# Nanobody substitutions against a DUF1653 domain-containing protein

The site on this DUF1653 domain-containing protein from Bacillaceae posed a mixed chemical problem. Its strands, loops and helical residues interspersed hydrophobic side chains, which favor burial, with charged ones, which need water or a polar partner. The binder was a 119-residue nanobody. All structures and outcomes here reflect how a predictive model saw the interface, and none came from an experiment.

Target sequence: MEGRIIVKRGEFYKHFKGNTYQVMGLALDSESKEVMVIYKSFKDEITWVRPYSEFTDVHPEHNVKRFKKVEVTE

Starting nanobody: EVQLVESGGGVVQPGGSLRLSCAASGSTSNGIFEAWYRQAPGKQRELVALIILDGTTYSADSVKGRFTISRVNAKDTVYLQMNSLRPEDTALYYCYMSIAYGGRQLKYWGQGTLVTVSS

This is the structural model for those sequences.
Amino acid sequence: MEGRIIVKRGEFYKHFKGNTYQVMGLALDSESKEVMVIYKSFKDEITWVRPYSEFTDVHPEHNVKRFKKVEVTE
Amino acid sequence: EVQLVESGGGVVQPGGSLRLSCAASGSTSNGIFEAWYRQAPGKQRELVALIILDGTTYSADSVKGRFTISRVNAKDTVYLQMNSLRPEDTALYYCYMSIAYGGRQLKYWGQGTLVTVSS
């Protein structure tokens, strides 16, 4: 395990509002070159994108981790 | 605060190999995206290869199968292994890194290392 915080394809994360998502991978924004997290809703299968830095942050308004890694069975 | 220093460039014959290194220095080793770009005279800077935090890599079609990016986290160093070099690979090669900080992504460029492929 590296010493960095890593978000990997296939991992599951729970948003602080309760919904669970699966990380589909990372991508690079072609204009800004920002790293984006691509994640899919576990229940409705909508695919979302968010900057990596926001995906891994502490929510500035609610002061909790925006997403927390969870373990789920396949 | 992060400085990127490229090394390993030089002159090589067609068909030869070089290994470029990019050492990150400063107070952080938290690269989330690292890449090599190159710029040949009279051309725009182009992406050559990238590696993302999760280990995902990509190489541009023009170098696929010949160039491989890798990272050694313990050394805060990214490498570009360049095999089967061609004259069209002649360019100034730049290292790029982004890090996540405070909900933002901070971006850093190296100064470049020259690769010349000629007979």

Numbering runs sequentially along each chain, without an antibody scheme. Substitutions always refer to the binder, and each variant was built on and compared with the working design, the best up to that point.

## Q105->T/K107->R

In CDR3, Q105 lay against target E34 and hydrogen-bonded to the target V35 backbone, while K107 grazed target S32. The pair was predicted to stabilize the complex and entered the working design. T105 hydrogen-bonded to target E34 and S53, R107 formed a salt bridge with target E34, and binder I52 gained contact with target L28. Better pairing of the target's carboxylate probably helped, though neither substitution was tested alone.

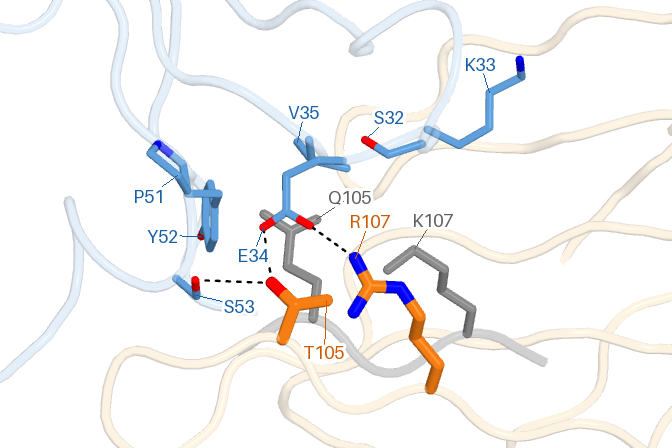
Q105->T/K107->R near target E34, V35 and S53, with old side chains in gray, new ones in orange and target residues in blue. These views use one predicted model apiece and draw its polar contacts as dashes; the text goes by what most predictions agree on, which may be fewer bonds.

## G31->S/E34->D/L53->A/D54->E

In CDR1, the G31 backbone hydrogen-bonded to target R4, and binder E34 formed a salt bridge with the same arginine. In CDR2, L53 rested on target I6, L26 and Y52, and D54 on L26. This variant scored far below the working design. It could not be placed reliably, perhaps because it shortened both an acidic anchor and a hydrophobic contact.

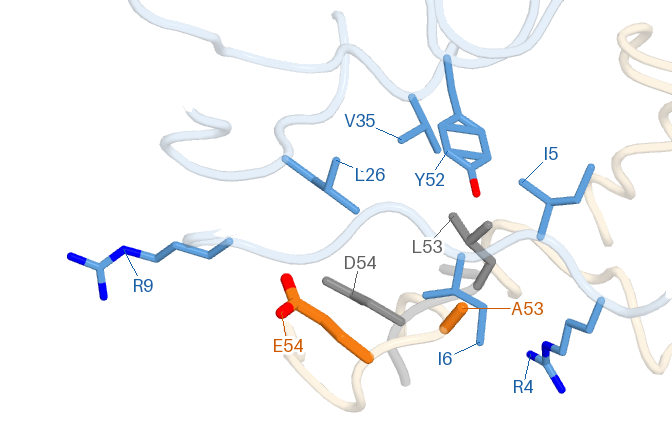
L53->A/D54->E with target R4, I6, L26 and Y52.

## F33->H/E34->D

Binder F33 covered target L28, K33 and V35, and binder E34 paired with target R4. Replacing both was predicted to be damaging. D34 kept the salt bridge, but H33 made only marginal contact. The hydrogen bonds from binder G31 to target R4 and binder T105 to target E34 disappeared, as did binder I52's contact with target L28. The shorter acid or the polar ring may have unsettled its neighbors.

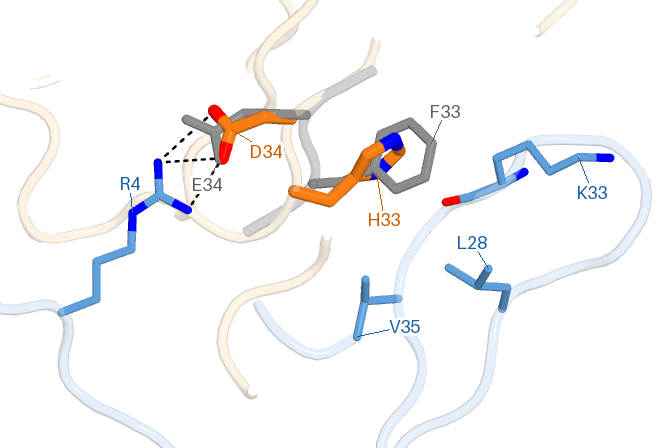
F33->H/E34->D beside target R4, L28, K33 and V35.

## G31->D/F33->Y

G31 offered its backbone to target R4, and F33 lay across target L28, K33 and V35. The combination was predicted to destabilize the complex severely, and no dependable binding geometry emerged. An acid placed near an arginine thus did not guarantee a gain, although the added tyrosine hydroxyl could equally have been responsible.

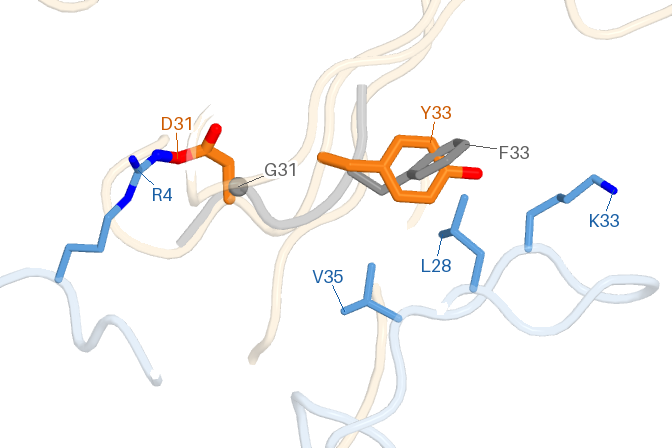
G31->D/F33->Y with target R4, L28, K33 and V35.

## G31->V

This substitution altered only the glycine whose backbone bonded to target R4. It scored far below the working design, with no credible placement on the target. Valine branches close to the backbone and may have restricted the loop's shape in this background.

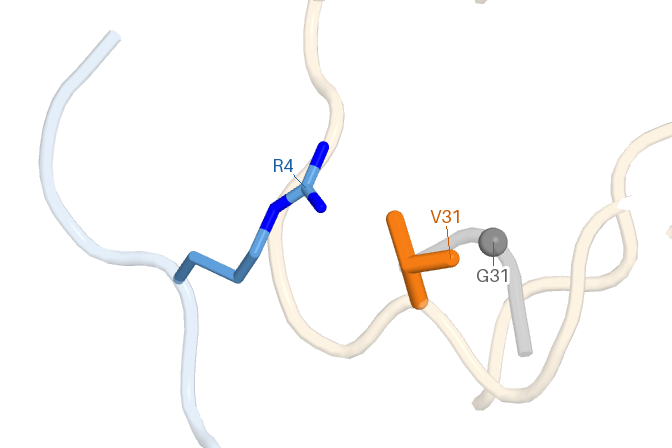
G31->V next to target R4.

## F33->A/S98->Q

F33 contacted target L28, K33 and V35, whereas S98 in CDR3 had no consistent partner. The pair was predicted to be advantageous and was carried forward. A33 only brushed target V35, but Q98 reached the target K33 backbone with a hydrogen bond. Binder L47 gained contact with target K33, binder I52 traded target L28 for L26, and binder G31 lost its bond to target R4. The aromatic ring was dispensable here, possibly because the longer glutamine and neighboring aliphatic residues compensated.

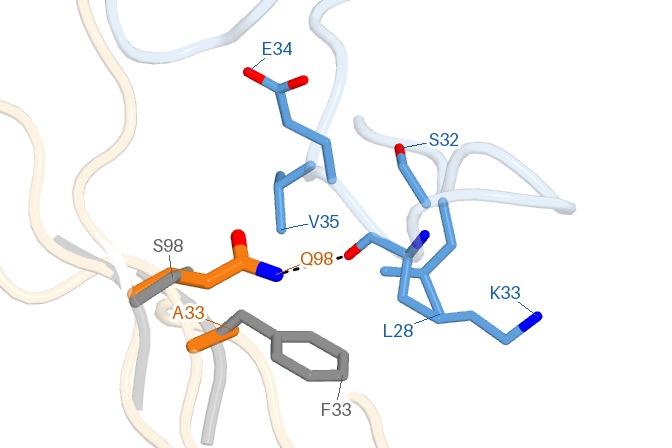
F33->A/S98->Q along target L28, K33 and V35.

## E34->Q/Q98->N/T105->N/R107->S

All the original residues had polar partners on the target: binder E34 with R4, Q98 with the K33 backbone, T105 with E34 and S53, and R107 with E34. The variant was predicted to be highly damaging and lacked a trustworthy pose. Neutralizing charges on both sides of the interface while changing hydrogen-bond geometry plausibly left too little to orient the binder.

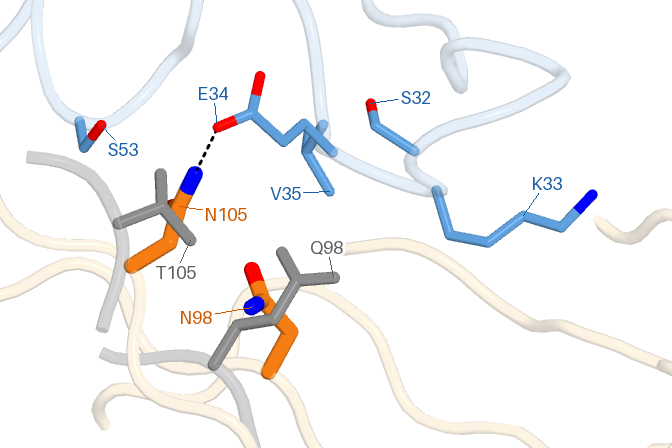
Q98->N/T105->N near target K33, E34, V35 and S53.

## L50->P/L53->D/D54->N/R104->K

L50 touched target L28, and L53 sat against target I6 and Y52. D54 and R104 skimmed target L26 and S53, respectively. The result scored below the working design. P50 retained target L28, while D53 formed a salt bridge with target R4 and hydrogen bonds to the R4 and I5 backbone. N54 and K104 remained peripheral. Binder I52 regained target L28 but lost L26 and V35, suggesting that the new polar bonds did not repay the lost hydrophobic contact.

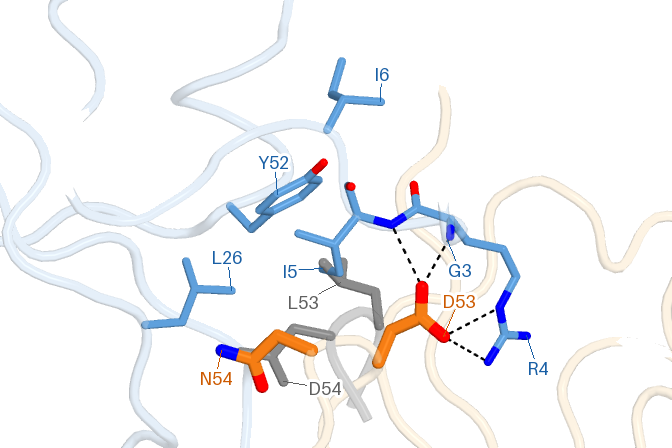
L53->D/D54->N with target R4, I5, I6, L26 and Y52.

## G31->L/L53->P/G103->K/R104->E

G31 and R104 lightly contacted target R4 and S53, respectively. L53 met target I6 and Y52, and the G103 backbone bonded to target S53. The set was predicted to be tolerated, scoring about level with the working design, and was not kept. P53 contacted target L26, V35 and Y52, while K103 preserved the backbone bond and reached target E54 and D57. L31 had no steady partner and E104 stayed marginal. Position 31 could therefore hold a larger residue in this context, although gains and losses may have canceled.

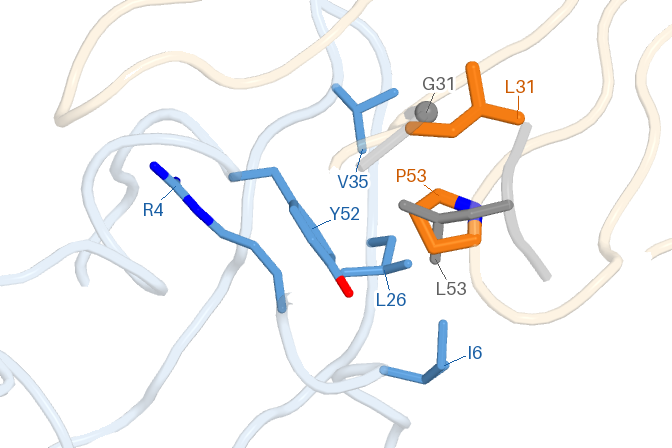
G31->L/L53->P near target R4, L26, V35 and Y52.

## L53->Y/D54->F/Q98->W/G103->N

L53 leaned on target I6 and Y52, and D54 grazed target L26. Q98 bonded to the target K33 backbone, and G103 to target S53. A large destabilization of the complex was predicted, and the binder's position became uncertain. The added aromatic rings may have crowded the interface, and tryptophan could not reproduce glutamine's amide.

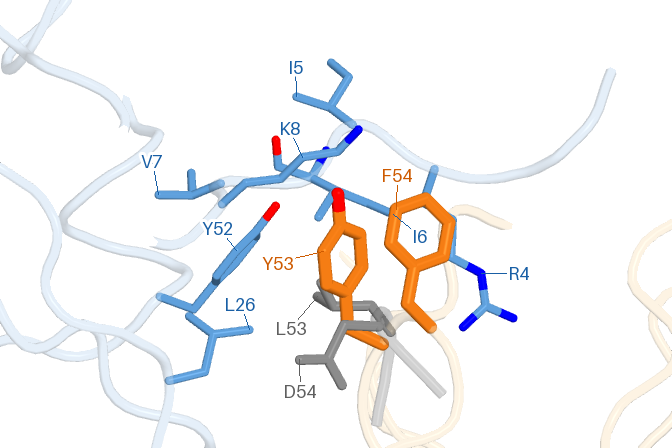
L53->Y/D54->F near target I6, L26 and Y52, with the variant superimposed on the earlier design's pose.

## I52->L

Binder I52 lay against target L26 and V35. Its isomer scored far below the working design. L52 kept target L26 but lost V35, and binder L47 separated from target K33. With these neighbors, moving the side-chain branch apparently spoiled the fit, though the contacts only partly explain so large a drop.

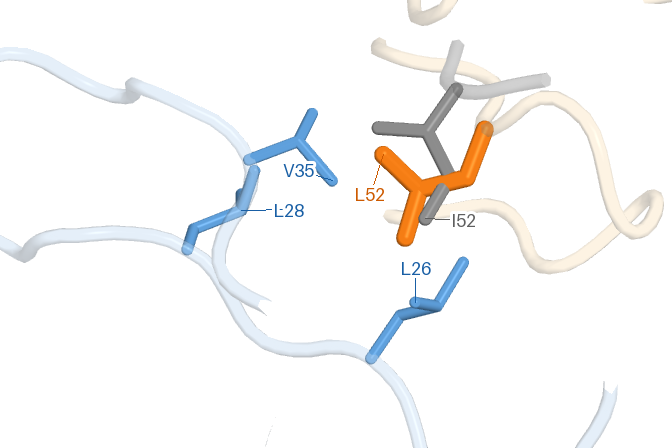
I52->L facing target L26, L28 and V35.

## L53->A/R104->D

L53 contacted target I6 and Y52, while R104 lay at the fringe of target S53. The substitutions were predicted to destabilize the complex. A53 merely grazed target I6, binder I52 lost target L26, and D104 remained peripheral. Reduced hydrophobic coverage was a likely cause, although the charge reversal may have contributed.

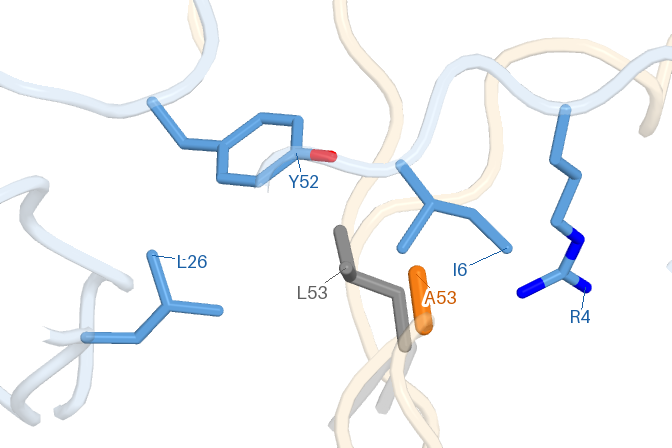
L53->A with target I6, L26 and Y52.

## L53->P

Here the leucine resting on target I6 and Y52 was changed alone. Proline was predicted to be advantageous and joined the working design. It gave up target I6, kept Y52 and added L26 and V35, while binder I32 gained contact with target S53. Its compact ring probably suited this hydrophobic patch and may have stiffened CDR2. The gain also suggested that the other substitutions in the earlier P53 variant had together offset its benefit.

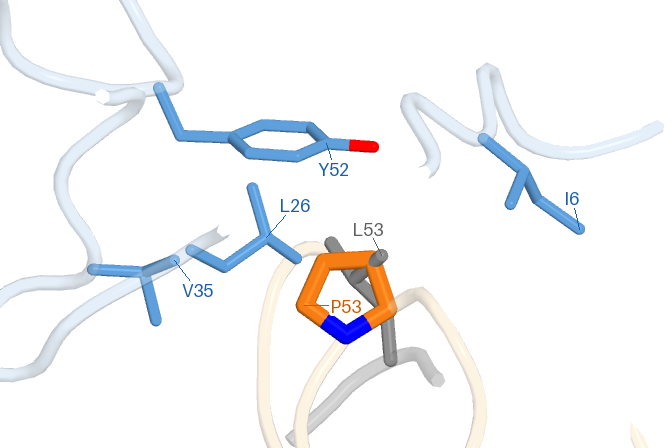
L53->P beside target I6, L26, V35 and Y52.

## S29->L/G31->R/D54->A/T105->F

S29 skimmed target E2, G3 and R4, G31 grazed target R4, and D54 touched target L26. T105 hydrogen-bonded to target E34 and S53. This combination was predicted to be severely damaging, and no convincing complex formed. Loss of the threonine hydroxyl and a new positive charge near target R4 were both plausible causes.

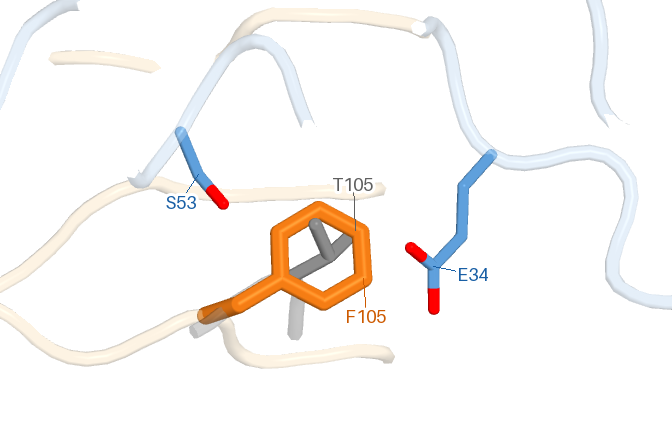
T105->F near target E34 and S53.

## I52->L/T56->S/Y96->G/R107->L

I52 contacted target L26 and V35, and T56 had no persistent partner. Y96 brushed target S32, and R107 by now only grazed target S32 and E34. The variant scored above the working design and replaced it. L52 spanned target L26, L28 and V35, while S56, G96 and L107 made no steady contacts. New hydrogen bonds linked the binder T28 backbone to target R4 and binder Q98 to the target V35 backbone. Because I52->L had scored far lower alone, its fit probably depended on the newly adjacent P53, the accompanying substitutions, or both.

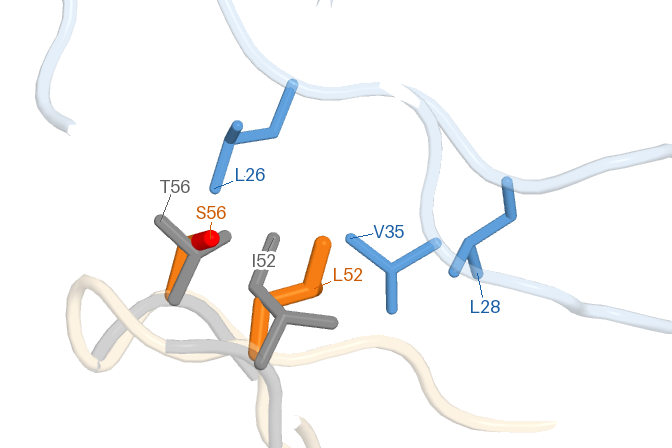
I52->L/T56->S with target L26, L28 and V35.

## G31->H/I32->F/E34->L/G103->S

G31 lightly touched target R4, and I32 lay against target V35, Y52 and S53. Binder E34 contacted target M1 and paired with R4, and the G103 backbone bonded to target S53. The variant was predicted to destabilize the complex strongly. H31 bonded to target R4 and S103 to target D57, but the pose shifted, F32 lost target S53 and L34 had no partner. Binder T28, L47 and L52 lost target R4, K33 and L28, respectively. Removing the salt bridge or enlarging residue 32 may have displaced the binder.

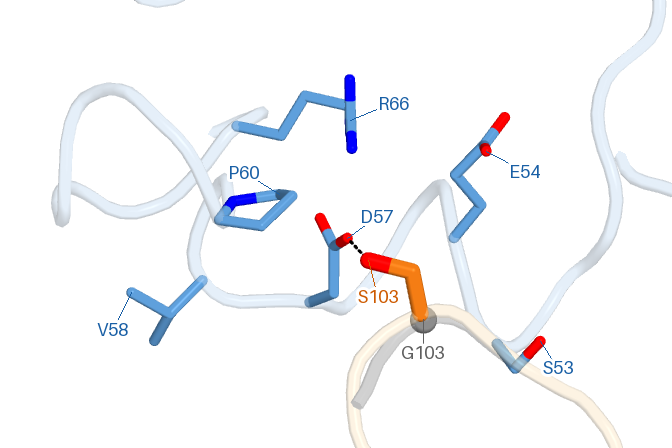
G103->S near target S53, E54 and D57.

## The resulting design

The best design overall was the I52->L/T56->S/Y96->G/R107->L variant. It scored far above the start, with a confidently predicted interface, and differed from it by F33->A/I52->L/L53->P/T56->S/Y96->G/S98->Q/Q105->T/K107->L.

Final sequence: EVQLVESGGGVVQPGGSLRLSCAASGSTSNGIAEAWYRQAPGKQRELVALILPDGSTYSADSVKGRFTISRVNAKDTVYLQMNSLRPEDTALYYCGMQIAYGGRTLLYWGQGTLVTVSS

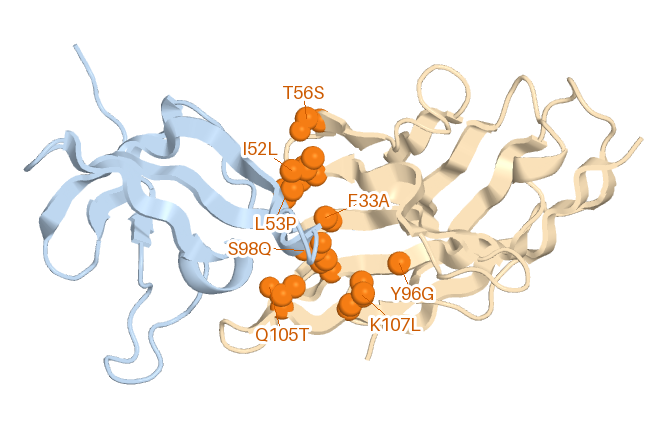
The final complex, with the target in pale blue, the binder in pale orange and side chains that differ from the start as orange spheres.

## What the predictions favor

The predictions favored compact aliphatic side chains over target L26, L28, V35 and Y52, supplied by binder I32, L50, L52 and P53. Proline at 53 was the only gain isolated by a single substitution, whereas leucine at 52 depended on context. Binder Y58 also covered target L28, L47 met target K33, and framework residues R71, N73, D76 and V78 surrounded target M1.

The favored polar contacts were a glutamate at binder position 34 for target R4, a glutamine at 98 for the target K33 and V35 backbone, and a threonine at 105 for target E34 and S53. The backbone of binder G103 also bonded to target S53. Every variant replacing binder E34, Q98 or T105 scored lower, although each carried other changes. A positive charge at 107 was dispensable.

The predictions argued against alanine, aspartate or tyrosine at binder position 53 in the combinations tried, and against adding several aromatic rings at once. Glycine remained the safest choice at 31, where only a leucine-containing variant held level. Extra hydrogen bonds were not favored when they came at the expense of the hydrophobic patch.